Fitting a minibinder to the strands and loops of an Lcl C-terminal domain

This site asks a helical binder to cover a chemically mixed surface of strands and loops, where tyrosines and leucines lie among asparagines, histidines, charged groups and exposed backbone. Covering the nonpolar patches means bringing polar groups into the interface too, and these need partners to replace the water they lose. The target is an Lcl C-terminal domain-containing protein from Desulfonatronum sp. SC1, and the binder has 79 residues.

Target sequence: MQTGLMWTKNANMFGSMDWDSATSRCVSLAVDSITGWRLPLIHEFPEIYGATRGEHPFEGIQGDYYWTSTHYTGYGENIRWAMNMLAGSLTRLHHITNRYYIWCVRNTY

Starting binder: MLKIDGLDKSGVSEHARRVFEELRIAQKDATPAWMYEEISLRIEELKEMHKRGKETGESYEKELKLLEELREQAKKQMQ

In silico complex, binder last:
Amino acid sequence: MQTGLMWTKNANMFGSMDWDSATSRCVSLAVDSITGWRLPLIHEFPEIYGATRGEHPFEGIQGDYYWTSTHYTGYGENIRWAMNMLAGSLTRLHHITNRYYIWCVRNTY
Amino acid sequence: MLKIDGLDKSGVSEHARRVFEELRIAQKDATPAWMYEEISLRIEELKEMHKRGKETGESYEKELKLLEELREQAKKQMQ
């Protein structure tokens, strides 16, 4: 588990949605008055994915794509990386109009 | 250019249709080598999804066949 990050216990608080909506949902989220939530960066997903392969405290994990906040800069401005929580893969070619799941994360500082 | 619009996509899953559309858009600016690598990643992802029960049956086999066909086209264009 990466030091300095906190993930929501429920990995499916909002269902699936487009990237802009997903970003807004994390930014506006408060859990027990804790704020500062955001979409994960691509380098933050592999460790949490690994942690979910055994016993873990999280719930609601969907075996499908999850949004990251990381832009893919090889084309236009509308492509983002996404994590396939079923396959354990990060892939770079995902248009922001796709409807993917959300797992908000925050820095603990 | 890969001939994505000419593929017979009947019977593929919604996942497959999204993958093909993303590839169609990307190839406007991507090199054949980039396309080869991206398609390879998507083939490996599809195989893992299949192993875990998500993509199965004839729709899986068709998506795999079409992706392999596109990858072969990309490989030929790299030469």

All structures here are computed, as is every judgement that a mutation strengthens, weakens or preserves binding; nothing is measured. The binder initially meets the target through its first two helices and adjoining loops. Mutations always refer to the binder, and each variant is made from and compared with the incumbent, the best design so far.

1. L23F, in helix 1, is predicted to be harmful. The leucine only grazes target L93, and with phenylalanine the model cannot place the binder reliably. The ring may be too bulky here, but there are no contacts to confirm that.

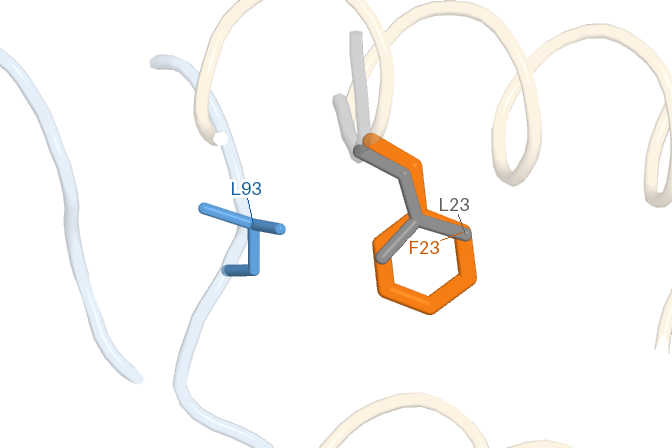
L23F beside target L93, with the old side chain in gray, the new one in orange and the target in blue. These views use one predicted model apiece and draw its polar contacts as dashes; only those that persist from model to model count as bonds in the text.

2. R52N, in helix 2, makes the binder less likely to bind, by the model. The arginine hydrogen-bonds to target Y49 and the backbone of L86, while asparagine merely rests against L86. Those bonds apparently outweigh any relief from removing a positive charge near target R53.

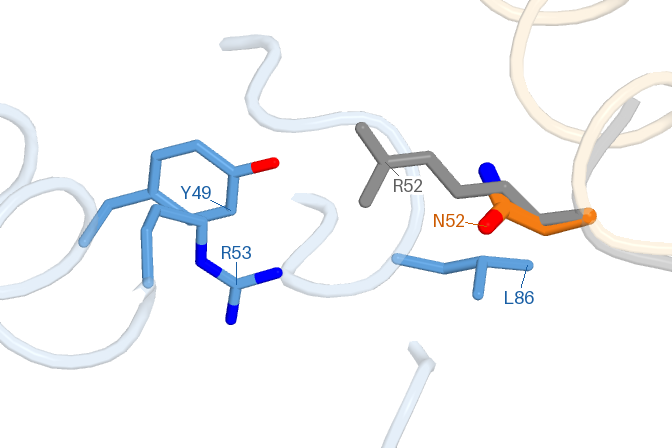
R52N with target Y49, R53 and L86.

3. K9F, D29E and W34E together are predicted to be helpful, and this variant becomes the incumbent. Loop position 9 has no lasting target contact either way, while position 29 in helix 1 moves from target Y75 to G76. In helix 2, glutamate keeps the tryptophan's hydrogen bond to target Y72 but gives up its broad packing against Y72, Y75, R92 and L93. Binder E37 gains a salt bridge to target R92, which may help compensate. No one mutation can take the credit.

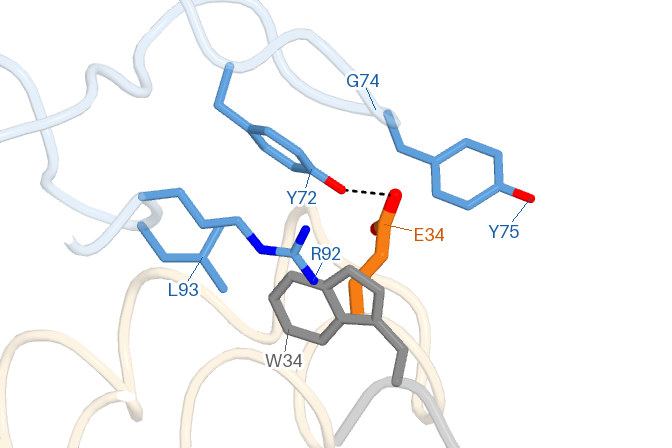
W34E with target Y72, Y75, R92 and L93.

4. E38V, R42K and E45D, all in helix 2, are predicted to be very harmful. In the incumbent, E38 hydrogen-bonds to the target backbone at R92 and L93, R42 to the L93 backbone and H94, and E45 to Y65, N84 and S89. The variant has no trustworthy placement. Valine's side chain cannot hydrogen-bond and the other replacements preserve charge but shorten reach, so any of them could be responsible.

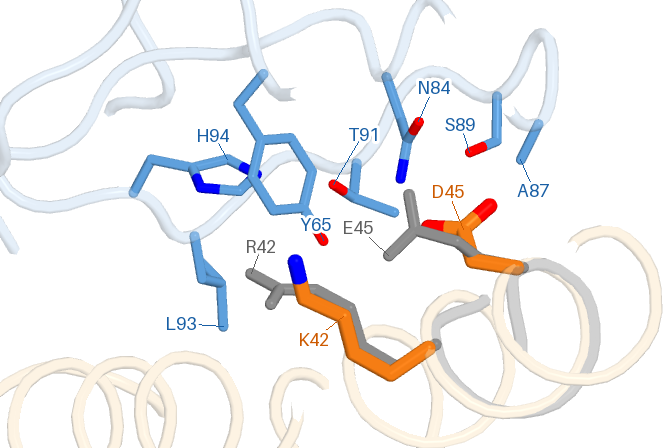
E45D and R42K, laid onto the earlier design's pose, with target Y65, N84, S89, L93 and H94.

5. With L23I and I25K in helix 1, the model finds binding more likely, and both are carried forward. Position 23 makes no persistent target contact before or after. Lysine 25 still lies against target H95, as isoleucine did, and its amine adds hydrogen bonds to T97 and N98. Binder E29 also gains a bond to target N78. The lysine is the more obvious explanation, though it is not tested alone.

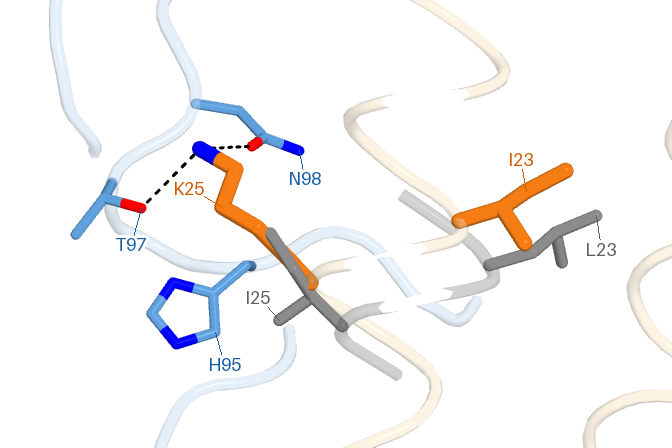
I25K and L23I with target H95, T97 and N98.

6. R52N, on this newer background, is predicted to be harmless but no improvement, so arginine stays. The bond to target Y49 is again lost, but this time asparagine keeps the hydrogen bond to the L86 backbone, which may be why it is now tolerated.

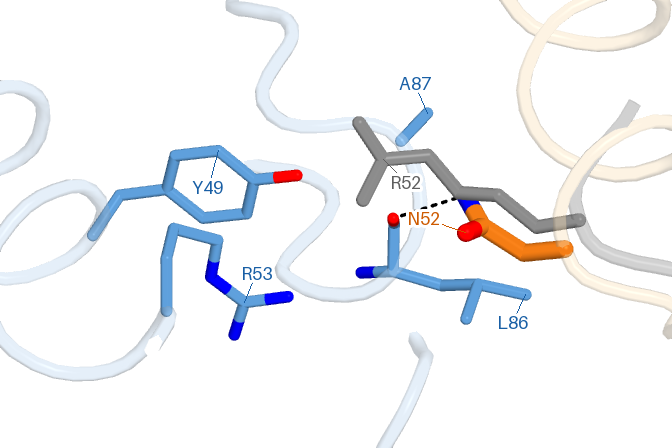
R52N with target Y49, R53, L86 and A87.

7. E38L leaves the binder far less likely to bind, by the model, which finds no dependable arrangement for the complex. Leucine offers nonpolar surface but cannot replace the glutamate's hydrogen bonds to the target backbone at R92 and L93. Since this mutation comes alone, it suggests that those bonds help anchor helix 2.

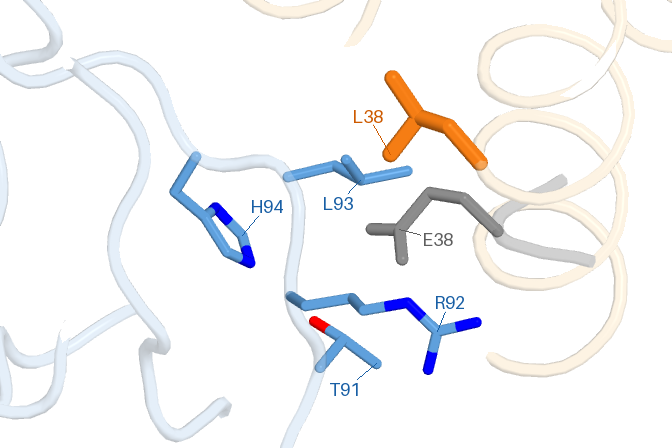
E38L with target T91, R92, L93 and H94.

8. E63N, in helix 3, is predicted to be helpful and joins the incumbent. Neither residue has a sustained contact with the target. Binder E37 settles back against target R92, but the contacts do not really explain the gain.

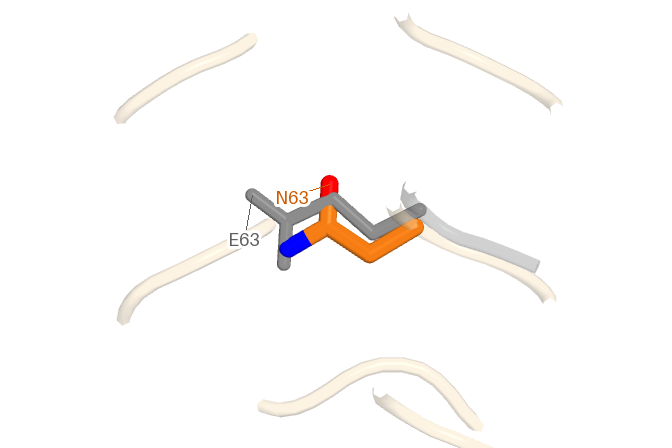
E63N, with no target residue close enough to be drawn.

9. For K28E, in helix 1, the prediction is harmful. This position also makes no lasting target contact, although neighbouring E29 loses touch with target H95. Reversing a charge beside that glutamate may disturb it indirectly.

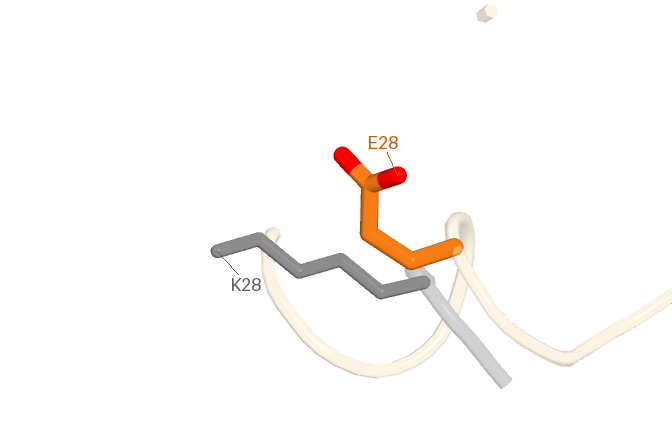
K28E, with no target residue near enough to show.

10. A30G, E38Q and K54V make binding much less likely, by the model. Glutamine 38 keeps the bond to the backbone of target L93 but loses the one to R92. In the binder's loops, glycine 30 gives up a marginal contact with target L93, while valine 54 still meets L86. Binder E34 also comes away from target Y72. The weakened attachment at 38 is a plausible cause, though glycine could loosen the loop as well.

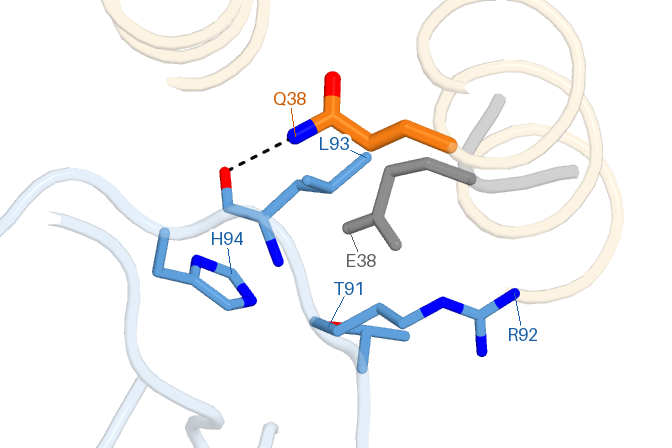
E38Q with target T91, R92, L93 and H94.

11. A26M, E29K and A30L, at the end of helix 1 and just beyond, are predicted to do substantial harm. The larger residues at 26 and 30 add contacts with target I79 and Y75, respectively. Lysine 29, however, touches only Y75, whereas glutamate lay along the target's G76 to I79 loop, hydrogen-bonding to N78 and, through its own backbone, to G76. The extra nonpolar contact seems a poor exchange for that fit.

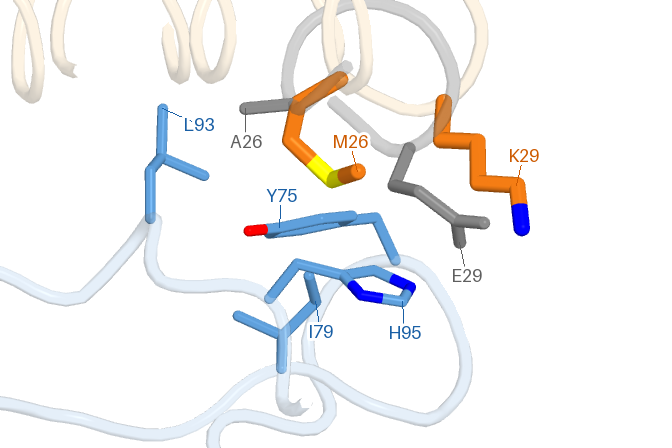
E29K and A26M, with the old binder laid onto the new pose, beside target Y75, I79, L93 and H95.

12. K25L on its own is predicted to be very harmful. Leucine preserves the contact with target H95 but cannot bond to T97 or N98, and binder E29 loses contact with target I79 and H95. Both the missing amine and the disturbance farther along the helix may contribute.

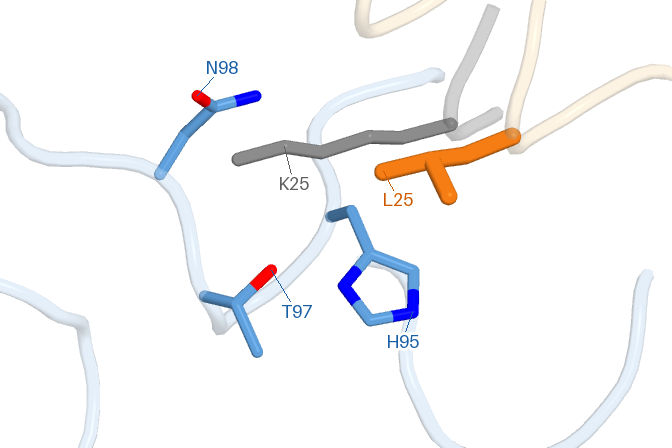
K25L with target H95, T97 and N98.

13. V19Y, in helix 1, is much less likely to bind, by the model. Valine only brushes target Y65, whereas tyrosine lies against it and hydrogen-bonds to N84. Elsewhere, though, binder E38 loses its bond to the target L93 backbone and E22 leaves Y100. The ring probably wins its local contacts by displacing the rest of the interface.

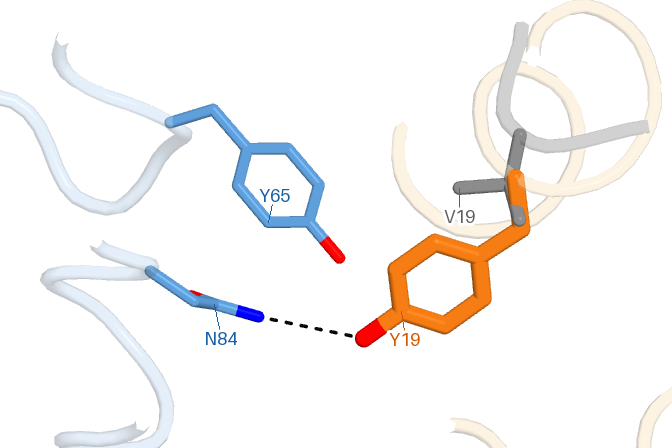
V19Y with target Y65 and N84.

14. H15K with K25I, both in helix 1, is predicted to be harmless, and the incumbent is unchanged. Isoleucine keeps target H95 and forfeits the bonds to T97 and N98, as leucine did. Lysine 15, replacing a histidine that scarcely reaches the target, meets D64 and bonds to the G63 backbone. That gain may offset the loss, or isoleucine may simply fit better than leucine.

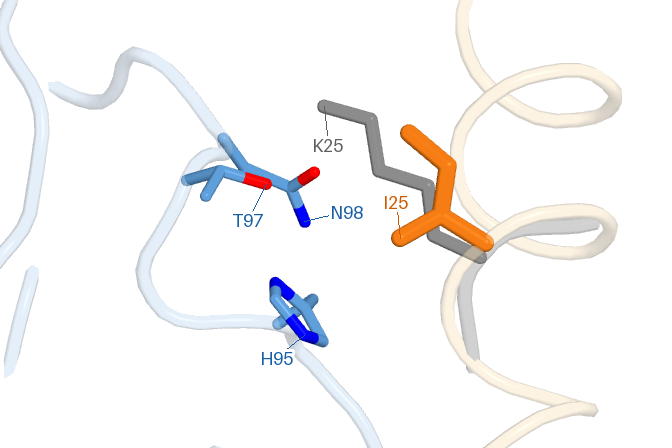
K25I with target H95, T97 and N98.

15. E29D, E38Q and E45M are together predicted to be severely harmful, and the binder sits differently. Aspartate 29 is out of contact with the target's G76 to I79 loop, and glutamine 38 trades the R92 and L93 backbone for N98. Methionine 45 still touches target Y65 but lacks the hydrogen bonds to Y65, N84 and S89. These polar attachments may collectively set the binder's position.

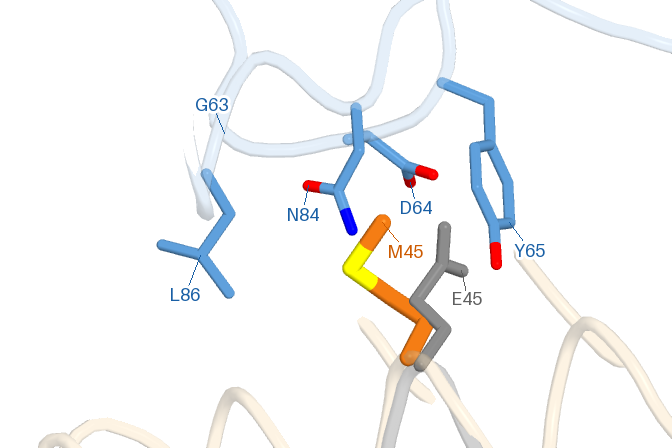
E45M, with the old binder laid onto the new pose, beside target D64, Y65, N84 and L86.

16. By the model, R18L, R42A and E45R make binding far less likely, and no convincing complex forms. Leucine 18 in helix 1 cannot keep the salt bridge to target D64, alanine 42 has no guanidinium to offer the L93 backbone, and arginine 45 puts a donor where glutamate accepted hydrogen bonds. Their shares of the damage cannot be separated.

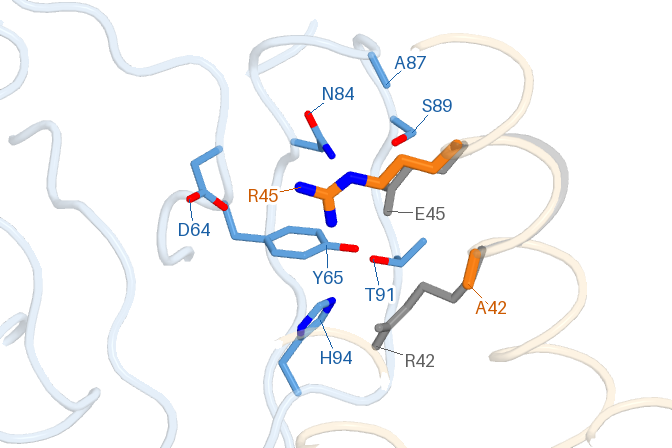
E45R and R42A, laid onto the earlier design's pose, with target Y65, N84, S89, T91 and H94.

17. K25E, E38N and L41E are predicted to be strongly harmful. Glutamate 41 in helix 2 swaps leucine's contact with target T91 for a salt bridge to R92. But the shorter asparagine 38 makes neither backbone bond, and glutamate 25 only skims target H95, T97 and N98. The new charge pair apparently cannot make up for these losses.

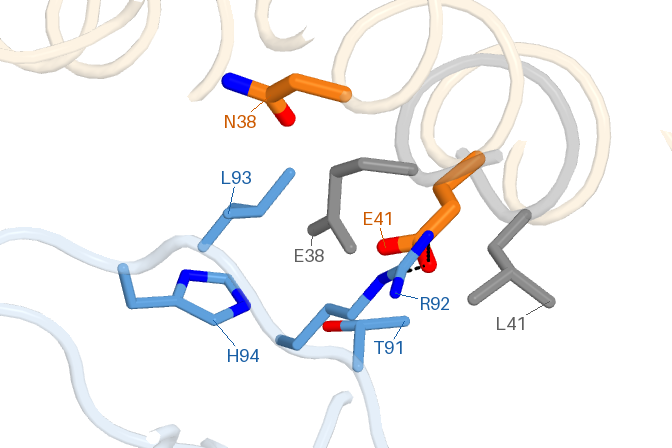
E38N and L41E with target T91, R92, L93 and H94.

18. H15Y makes the binder more likely to bind, by the model, and is kept. Where histidine only grazed target D64 and Y65, tyrosine rests against D64 and hydrogen-bonds to N84, which binder E45 relinquishes as a bonding partner. Tyrosine reached N84 from position 19 too, but here E38 keeps its backbone bonds, suggesting that position 15 has room for the ring.

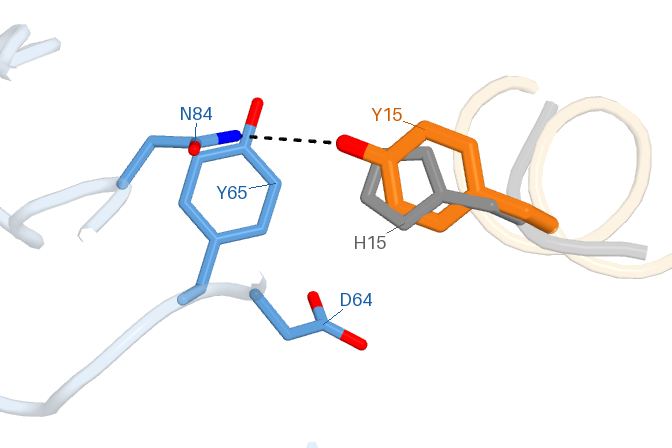
H15Y with target D64, Y65 and N84.

19. E45Y and M49I, in helix 2, are predicted to be very harmful. Tyrosine 45 touches target N84 and A87 but loses the glutamate's bonds to Y65 and S89, and binder Y15 loses its bond to N84. Isoleucine 49 hardly reaches target L86, which methionine contacted well. Both polar and nonpolar fit seem to suffer.

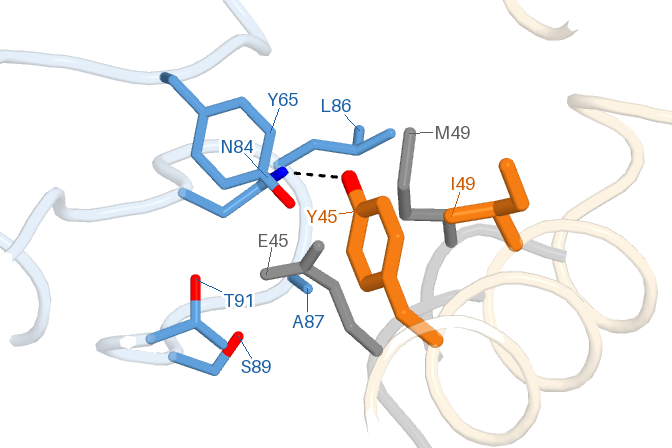
E45Y and M49I with target Y65, N84, L86, A87 and S89.

The best design overall is variant 18, carrying K9F, H15Y, L23I, I25K, D29E, W34E and E63N. By the model it is far more likely to bind than the starting design, and its interface is predicted with confidence.

Final binder: MLKIDGLDFSGVSEYARRVFEEIRKAQKEATPAEMYEEISLRIEELKEMHKRGKETGESYEKNLKLLEELREQAKKQMQ

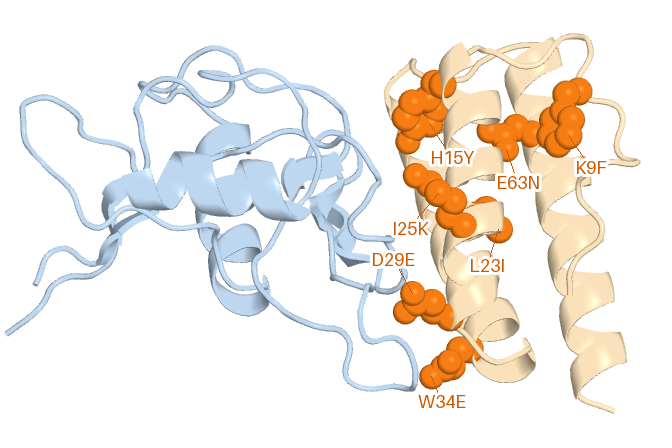
The final complex, with the target in pale blue, the binder in pale orange and the side chains that differ from the start as orange spheres.

For this target, the predictions favor long polar side chains that reach specific partners. Helix 2 wants glutamate at 38 for the target's R92 and L93 backbone, the best-supported requirement, since it is also tested alone. Glutamate at 45 for target Y65 and S89 and arginine at 42 for the L93 backbone look important too, though they are only changed alongside other residues. Around them, binder E34 bonds to target Y72, E37 pairs with R92, and M49 and R52 cover L86.

On helix 1, the predictions favor tyrosine at 15 for target D64 and N84, lysine at 25 for H95, T97 and N98, and glutamate at 29 for the loop around N78, with binder R18 paired to target D64. They argue against aromatic bulk at 19 or 23, leucine at 25, an acid at 28, and shortening the glutamates at 29, 38 and 45 or making 38 or 45 nonpolar. A new contact seems worth having only when the existing anchors stay in place.